Scientist: This site on a bacterial DUF1684 domain-containing protein mixes tyrosines and other aromatic rings with charged side chains and loop backbone. How does a small binder cover the rings while satisfying the polar groups between them?

The target is: MQVQEFTDKVSFQMQTSTGDVREYQKYGKFKFVVEGIEAELTIYENEHGFFLPFIDSLAGKETYPAGRYLEPEPSAGDYFFIDFNLAYNPYCAYNEKWSCPLTPAENRLKVPIRAGEKLFHE

The starting binder, a minibinder of 82 residues, is: QSELLSPREARRVKHLVKHIIKQVEFGFMPLDDESIELLEGVQVEDYTADEMEEYFEAISEENGQGSALVLMFRNVMEQMRR

Co-folded model of the target and the binder:
Amino acid sequence: MQVQEFTDKVSFQMQTSTGDVREYQKYGKFKFVVEGIEAELTIYENEHGFFLPFIDSLAGKETYPAGRYLEPEPSAGDYFFIDFNLAYNPYCAYNEKWSCPLTPAENRLKVPIRAGEKLFHE
Amino acid sequence: QSELLSPREARRVKHLVKHIIKQVEFGFMPLDDESIELLEGVQVEDYTADEMEEYFEAISEENGQGSALVLMFRNVMEQMRR
Repeated sequence: MQVQEFTDKVSFQMQTSTGDVREYQKYGKFKFVVEGIEAELTIYENEHGFFLPFIDSLAGKETYPAGRYLEPEPSAGDYFFIDFNLAYNPYCAYNEKWSCPLTPAENRLKVPIRAGEKLFHE
Repeated sequence: QSELLSPREARRVKHLVKHIIKQVEFGFMPLDDESIELLEGVQVEDYTADEMEEYFEAISEENGQGSALVLMFRNVMEQMRR
């Protein structure tokens, strides 16, 4: 996917499930089409790499209520490997004690993302 | 039991391993360096599903995570079932 890198990478204080805050930078955004509908997501960055938290419209029904994660990988030029088949549930879905980033409002999609990990049932 | 993981299953489990390592790097999971080295070196295609589950159970317990990694593995395997 071609990513539009932000000229000014604004510091973003990402909220977490345990109440602590983690610092990221807003790196850029990309547009894509899913089920005939255009959508847009912001990619975040910190010292460890790229991070893409998102919530789709199936959250709470077929996908994890708090959203899912991707780790985009840079490729040639301004392109990133972004494969929704690799979307995964936050670790807090499996261990509530741990601190997990909460998906920013801008990454709450109104469209379904049917690929990737589904809601975990014990 | 059973057969070794299929090539498709092995690829998906390899993605799970990469995802786990990345989450540890981001500070979202607390695995020690020895567990990360073991995960980086595992030849997933040499294991059955039950053996891989035991492998994740051992790492989960060693790091005080209860069954968390086992549950992650089980969810991935169930998702392969369509």

Colleague: We can take it round by round, comparing each variant with the best design so far. All the structures are computed, as is every verdict on whether binding rises, falls or holds.

Scientist: What does p.His19Ile + p.Ala68Met do, in the binder's first and fourth helices?

Colleague: It is predicted to bind more weakly. His19 lies against target Tyr88, and Ala68 against target Tyr91 and Tyr94, but the variant has no reliable modelled placement. Neither replacement can be blamed individually.

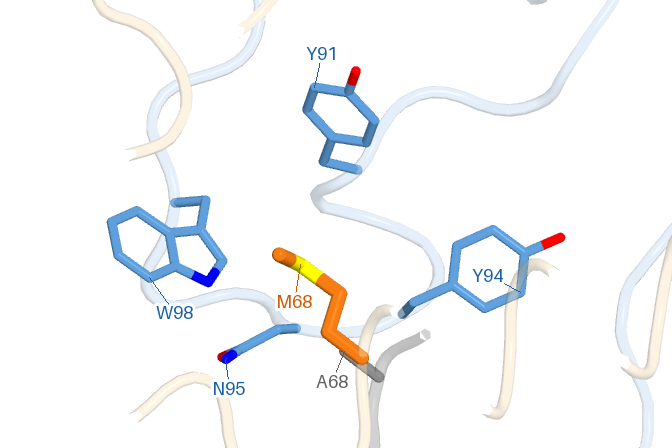
p.Ala68Met near target Tyr91 and Tyr94, with the old side chain gray, the new one orange and target residues blue. Each close-up shows one of several predicted models, with close polar atoms joined by dashes; the discussion ignores those that don't recur across predictions.

Scientist: And p.Phe28Met, in the loop after the first helix?

Colleague: Predicted binding is much stronger, making this the best design so far. Methionine keeps phenylalanine's contacts with target Phe51, Tyr69 and Pro101, gives up target Arg22, and adds a backbone hydrogen bond to target Trp98. Binder His15 also gains a hydrogen bond to target Tyr88. A flexible hydrophobic side chain probably lets the loop settle better than a rigid ring does.

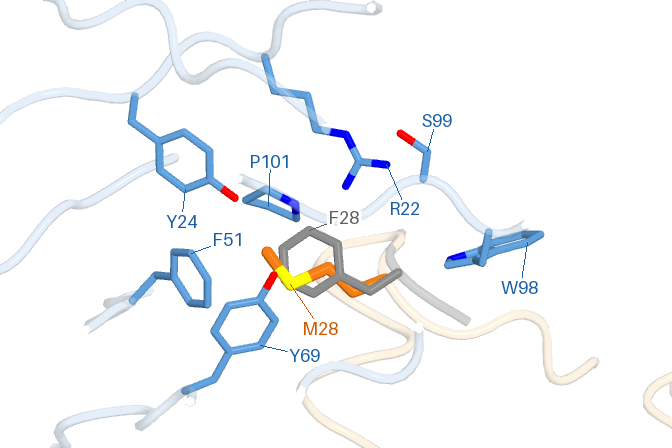
p.Phe28Met among target Phe51, Tyr69, Trp98 and Pro101.

Scientist: What about p.Phe26Asn, near the end of the first helix?

Colleague: That is predicted to be deleterious. Phenylalanine covers target His48, Gly49 and Phe51; asparagine retains only His48 and adds a hydrogen bond to target Asn46. That bond apparently cannot repay the lost coverage.

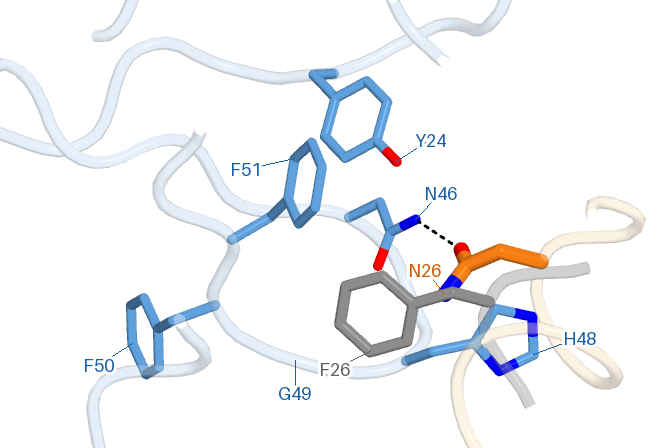
p.Phe26Asn beside target Asn46, His48, Gly49 and Phe51.

Scientist: How does p.Ile20Met + p.Gln65His fare?

Colleague: It is predicted to bind far worse. Position 20, in the first helix, has no lasting target contact either way. In a binder loop, Gln65 hydrogen-bonds to target Tyr91 and Asn95; histidine keeps the Tyr91 bond and touches target Trp98, but loses Asn95. This pair alone cannot apportion the damage.

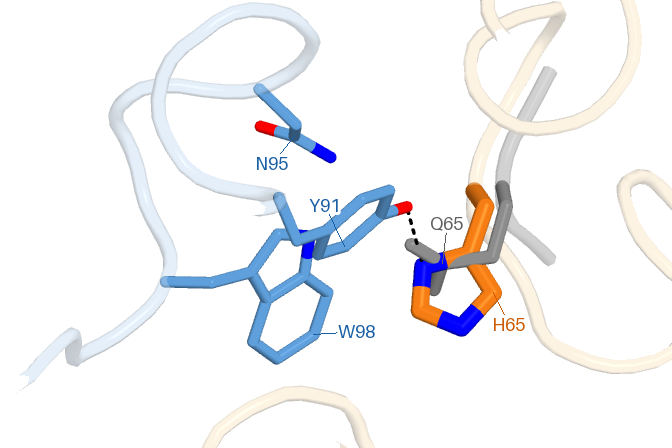
p.Gln65His with target Tyr91, Asn95 and Trp98.

Scientist: Then p.Gln65His by itself?

Colleague: Predicted binding is weaker. The Asn95 bond goes again, as does binder Met28's backbone bond to target Trp98. Glutamine's flexible amide seems able to bridge Tyr91 and Asn95 where an imidazole ring cannot.

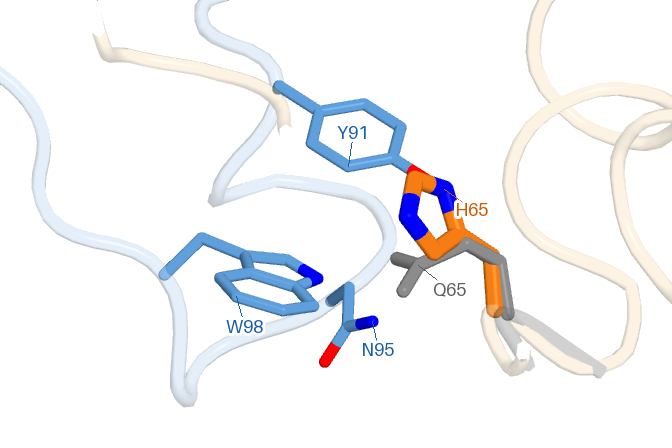
p.Gln65His beside target Tyr91, Asn95 and Trp98.

Scientist: And p.His19Gln?

Colleague: The variant is predicted to bind worse. In the best design so far, His19 hydrogen-bonds to target Glu71 and touches target Tyr88. Glutamine keeps only the Tyr88 contact, while binder His15 and Leu16 lose theirs. Histidine may hold this stretch of helix in a better position.

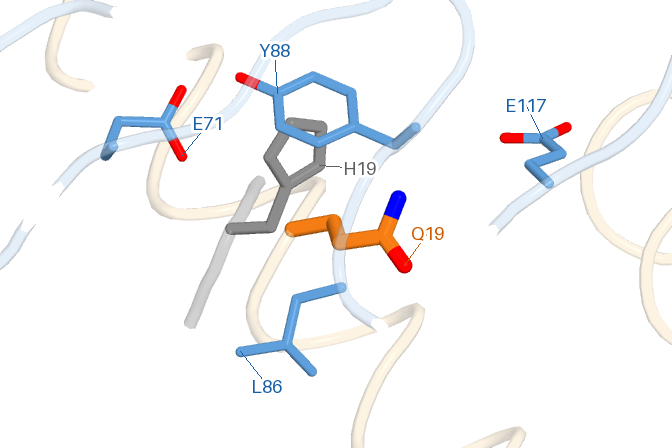
p.His19Gln near target Glu71 and Tyr88.

Scientist: What happens with p.Phe26Arg + p.Asn75His?

Colleague: It is predicted to bind more tightly, and both replacements are carried forward. Arg26 keeps target His48, trading Gly49 and Phe51 for contact with target Glu71 and a hydrogen bond to the backbone of target Phe50. Its length and positive charge plausibly suit that acidic neighbour. In the fourth helix, His75 loses asparagine's hydrogen bond to target Tyr94 but still lies against it, and keeps the bonds to target Glu117 and the Lys118 backbone. Binder Lys22 also gains a salt bridge to target Glu71. The credit cannot be divided.

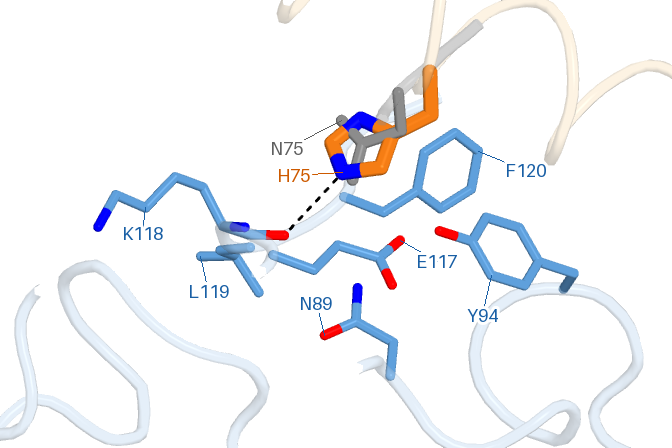
p.Asn75His among target Tyr94, Glu117, Lys118 and Phe120.

Scientist: How does p.Gln65His behave on this background?

Colleague: Predicted binding is much weaker. Histidine again bonds to target Tyr91 without Asn95, and binder Pro30 loses contact with Tyr91, supporting the idea that the bridge matters.

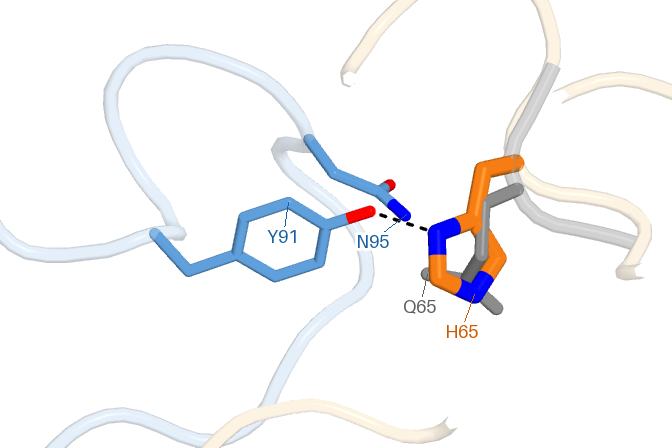
p.Gln65His next to target Tyr91 and Asn95.

Scientist: And p.Met29Ala + p.Gln65His?

Colleague: The pair is predicted to be strongly deleterious. In the loop, Ala29 keeps methionine's contact with target Tyr91 and adds target Trp98. His65 now bonds to target Asn95, though only through its own backbone, and binder Gln23 loses its bonds to target Glu71 and Tyr88. Alanine offers no rescue, but its separate effect is unknown.

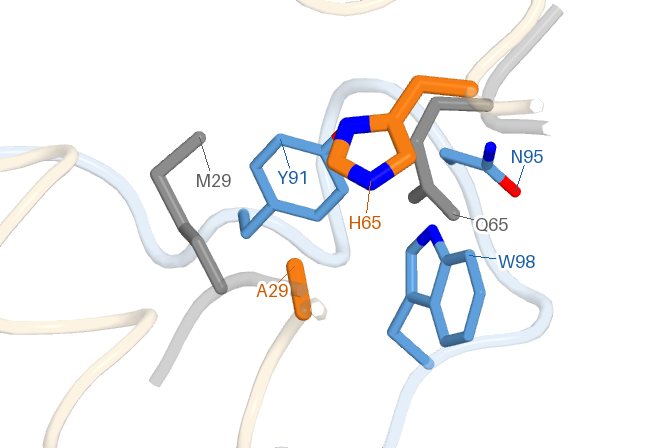
p.Met29Ala + p.Gln65His with target Tyr91, Asn95 and Trp98.

Scientist: What of p.Arg82Gln, at the binder's C-terminus?

Colleague: It is predicted to be beneficial, and joins the best design so far. Neither residue touches the target consistently. Binder Gln79 gains contact with target Glu117 while Lys22 loses its salt bridge, so the contacts offer no clear explanation.

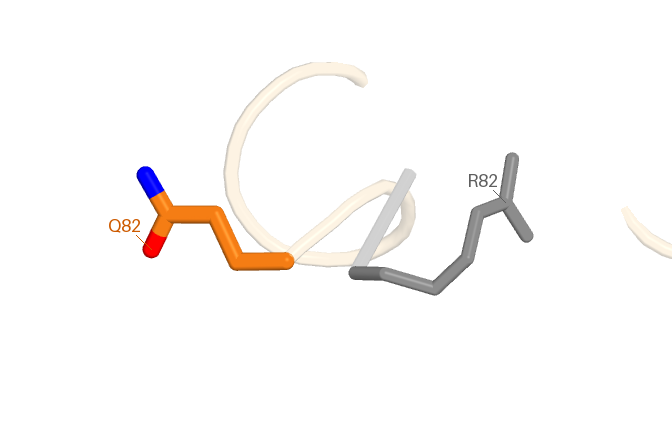
p.Arg82Gln, with no target residue close enough to draw.

Scientist: And p.Leu69Trp, in the fourth helix?

Colleague: It is predicted to bind much more weakly. Leucine only grazes target Tyr91, whereas tryptophan rests against it and hydrogen-bonds to it. Added contact is no guarantee: the bulky indole may disturb how neighbouring binder residues fit around that tyrosine.

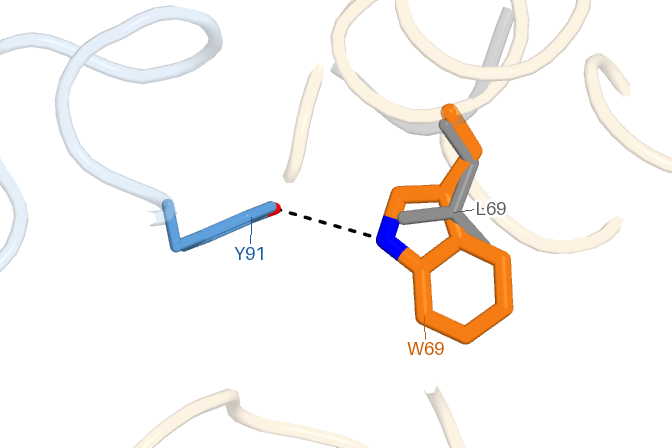
p.Leu69Trp beside target Tyr91.

Scientist: Further along that helix, what about p.Gln79Val?

Colleague: Predicted binding is far weaker, with no dependable model of the complex. Gln79 hydrogen-bonds to the backbone of target Gly116 and Lys118. Valine is shorter and has no polar side-chain atoms, so it presumably forfeits this anchor.

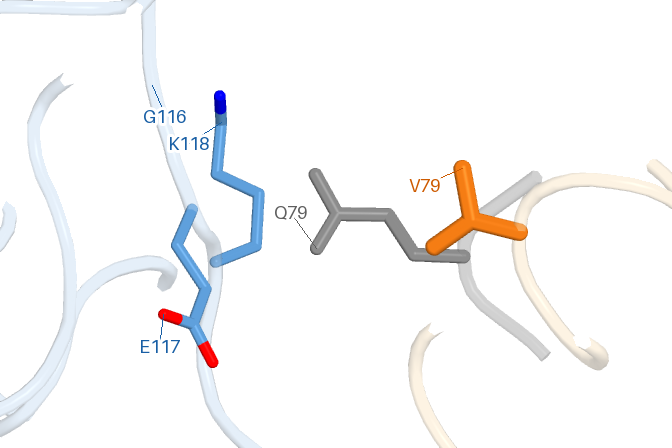
p.Gln79Val near target Gly116, Glu117 and Lys118.

Scientist: How about p.Leu71Ala, also in that helix?

Colleague: This one is predicted to bind worse. Leucine spans target Phe120 and Glu122, while alanine reaches only Phe120. The smaller side chain probably buries too little surface.

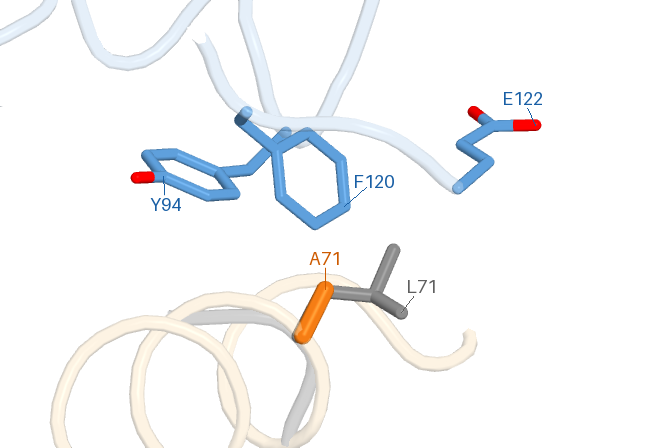
p.Leu71Ala with target Tyr94, Phe120 and Glu122.

Scientist: And p.Glu25Asp, in the first helix?

Colleague: That is predicted to be about neutral, and is not kept. Both residues hydrogen-bond to target His48 through their own backbone, which likely explains why shortening the side chain matters little.

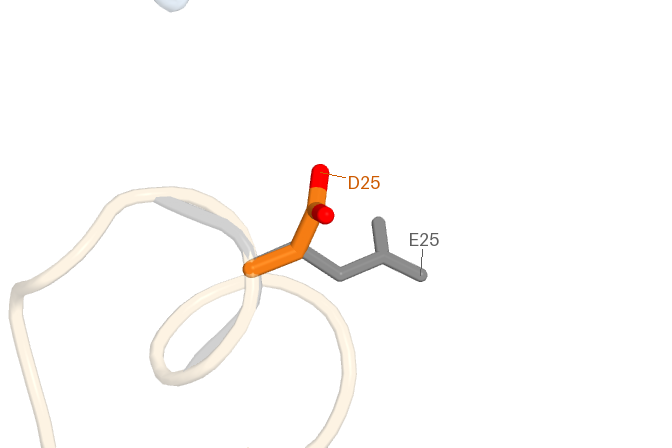
p.Glu25Asp, with no target residue near enough to show.

Scientist: What does p.Gln23Phe do in the same helix?

Colleague: It is predicted to bind far worse. Gln23 hydrogen-bonds to target Glu71 and Tyr88; phenylalanine merely touches Glu71. Binder Gly27 also loses its backbone bond to target Arg22. A nonpolar ring seems a poor partner for a carboxylate and a hydroxyl.

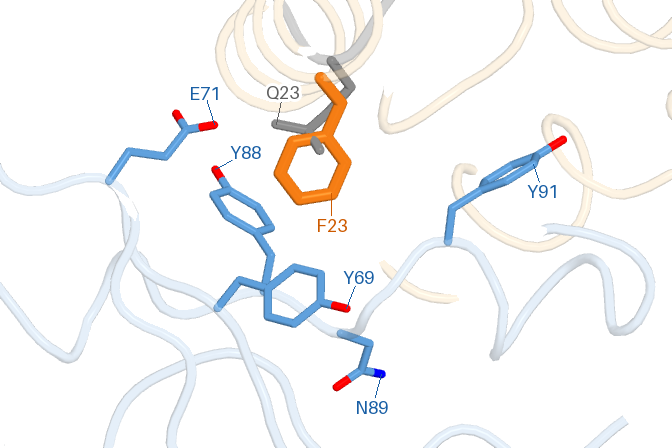
p.Gln23Phe near target Glu71 and Tyr88.

Scientist: And p.Met72Tyr, in the fourth helix?

Colleague: A much weaker interaction is predicted. Tyrosine keeps methionine's contacts with target Tyr91 and Tyr94 and adds a bond to the target's Asn89 backbone. Across the interface, however, binder Glu25 and Arg26 lose their bonds to target His48 and Phe50. The stiff ring may shift the whole binder.

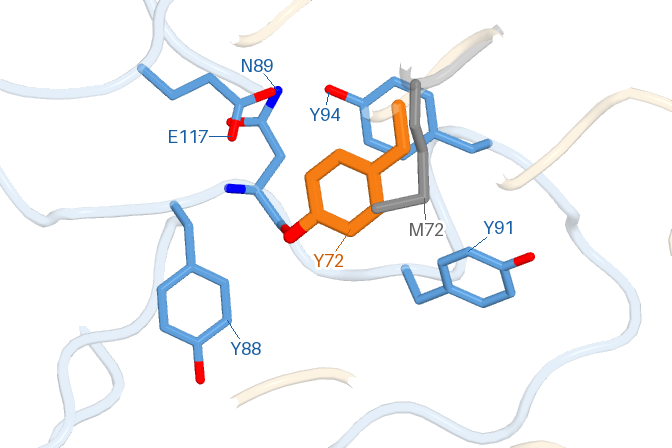
p.Met72Tyr among target Asn89, Tyr91 and Tyr94.

Scientist: What about p.Ala68Val?

Colleague: It is predicted to be strongly deleterious, and the binder cannot be placed with confidence. Alanine's methyl nestles against target Tyr91 and Tyr94, apparently leaving no room for branching. Crowding would also fit the earlier pair containing methionine here.

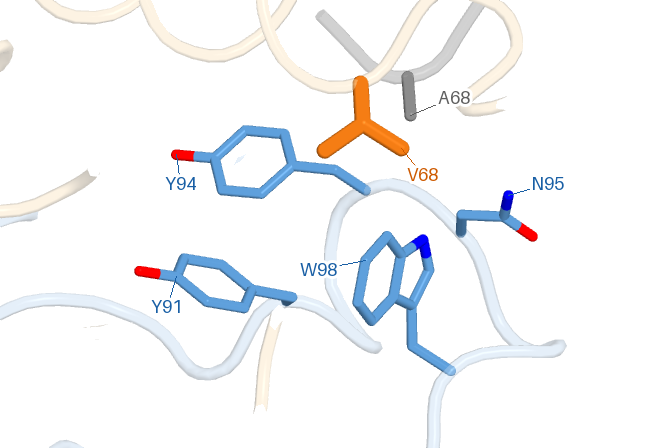
p.Ala68Val beside target Tyr91 and Tyr94.

Scientist: And p.Arg26His + p.Leu71Trp?

Colleague: Predicted binding is much weaker. His26 keeps target His48 and makes a backbone bond to target Arg22, but loses arginine's links to target Glu71 and Phe50. Trp71 keeps target Phe120 and swaps Glu122 for Tyr94. Binder His75 also loses its bond to the target's Lys118 backbone. Either replacement, or both, could be responsible.

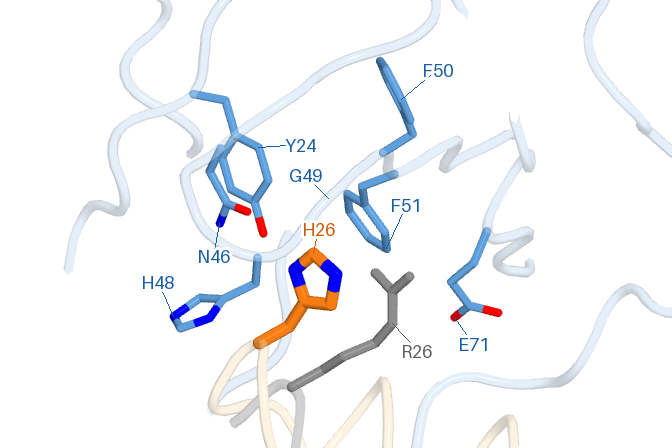
p.Arg26His near target His48, Phe50 and Glu71.

Scientist: Which design comes out best overall?

Colleague: The one carrying p.Phe26Arg + p.Phe28Met + p.Asn75His + p.Arg82Gln. It is predicted to bind far better than the start, with a confidently modelled interface.

Its sequence is: QSELLSPREARRVKHLVKHIIKQVERGMMPLDDESIELLEGVQVEDYTADEMEEYFEAISEENGQGSALVLMFRHVMEQMRQ

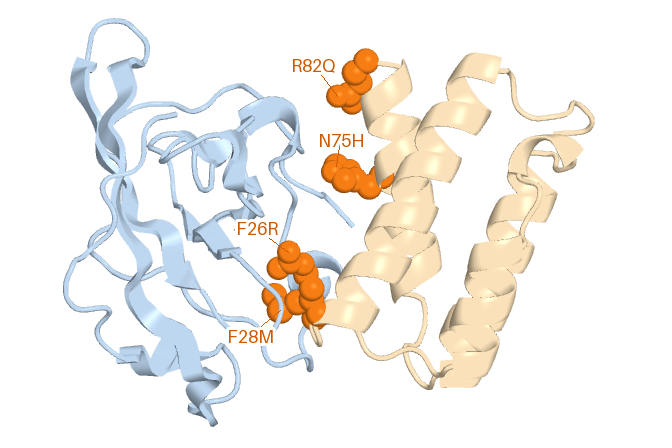
The final complex, with the target pale blue, the binder pale orange and side chains that differ from the start as orange spheres.

Scientist: So what does this target want from a binder?

Colleague: The predictions favor a close, modestly sized fit around target Tyr91 and Tyr94: tiny alanine at binder position 68, flexible methionine at 72 and leucine at 69. Methionine at 28 suits target Phe51, Tyr69 and Pro101, and leucine at 71 covers target Phe120 and Glu122.

Around these, they favor well-placed polar groups. Binder Gln23 links target Glu71 and Tyr88, with His19 alongside; Gln65 bridges target Tyr91 and Asn95; and Gln79 holds the backbone of target Gly116 and Lys118. Binder Arg26 and His75 also bond to target backbone, though they are supported only as a pair. Glutamine is preferred at 82 for unclear reasons, and either acidic residue serves at 25.

They disfavor extra bulk at 68, 69 and 72, shrinking 26 or 71, histidine at 65, and nonpolar side chains at 23 or 79. Here, a new contact is worth little if it unsettles the existing ones.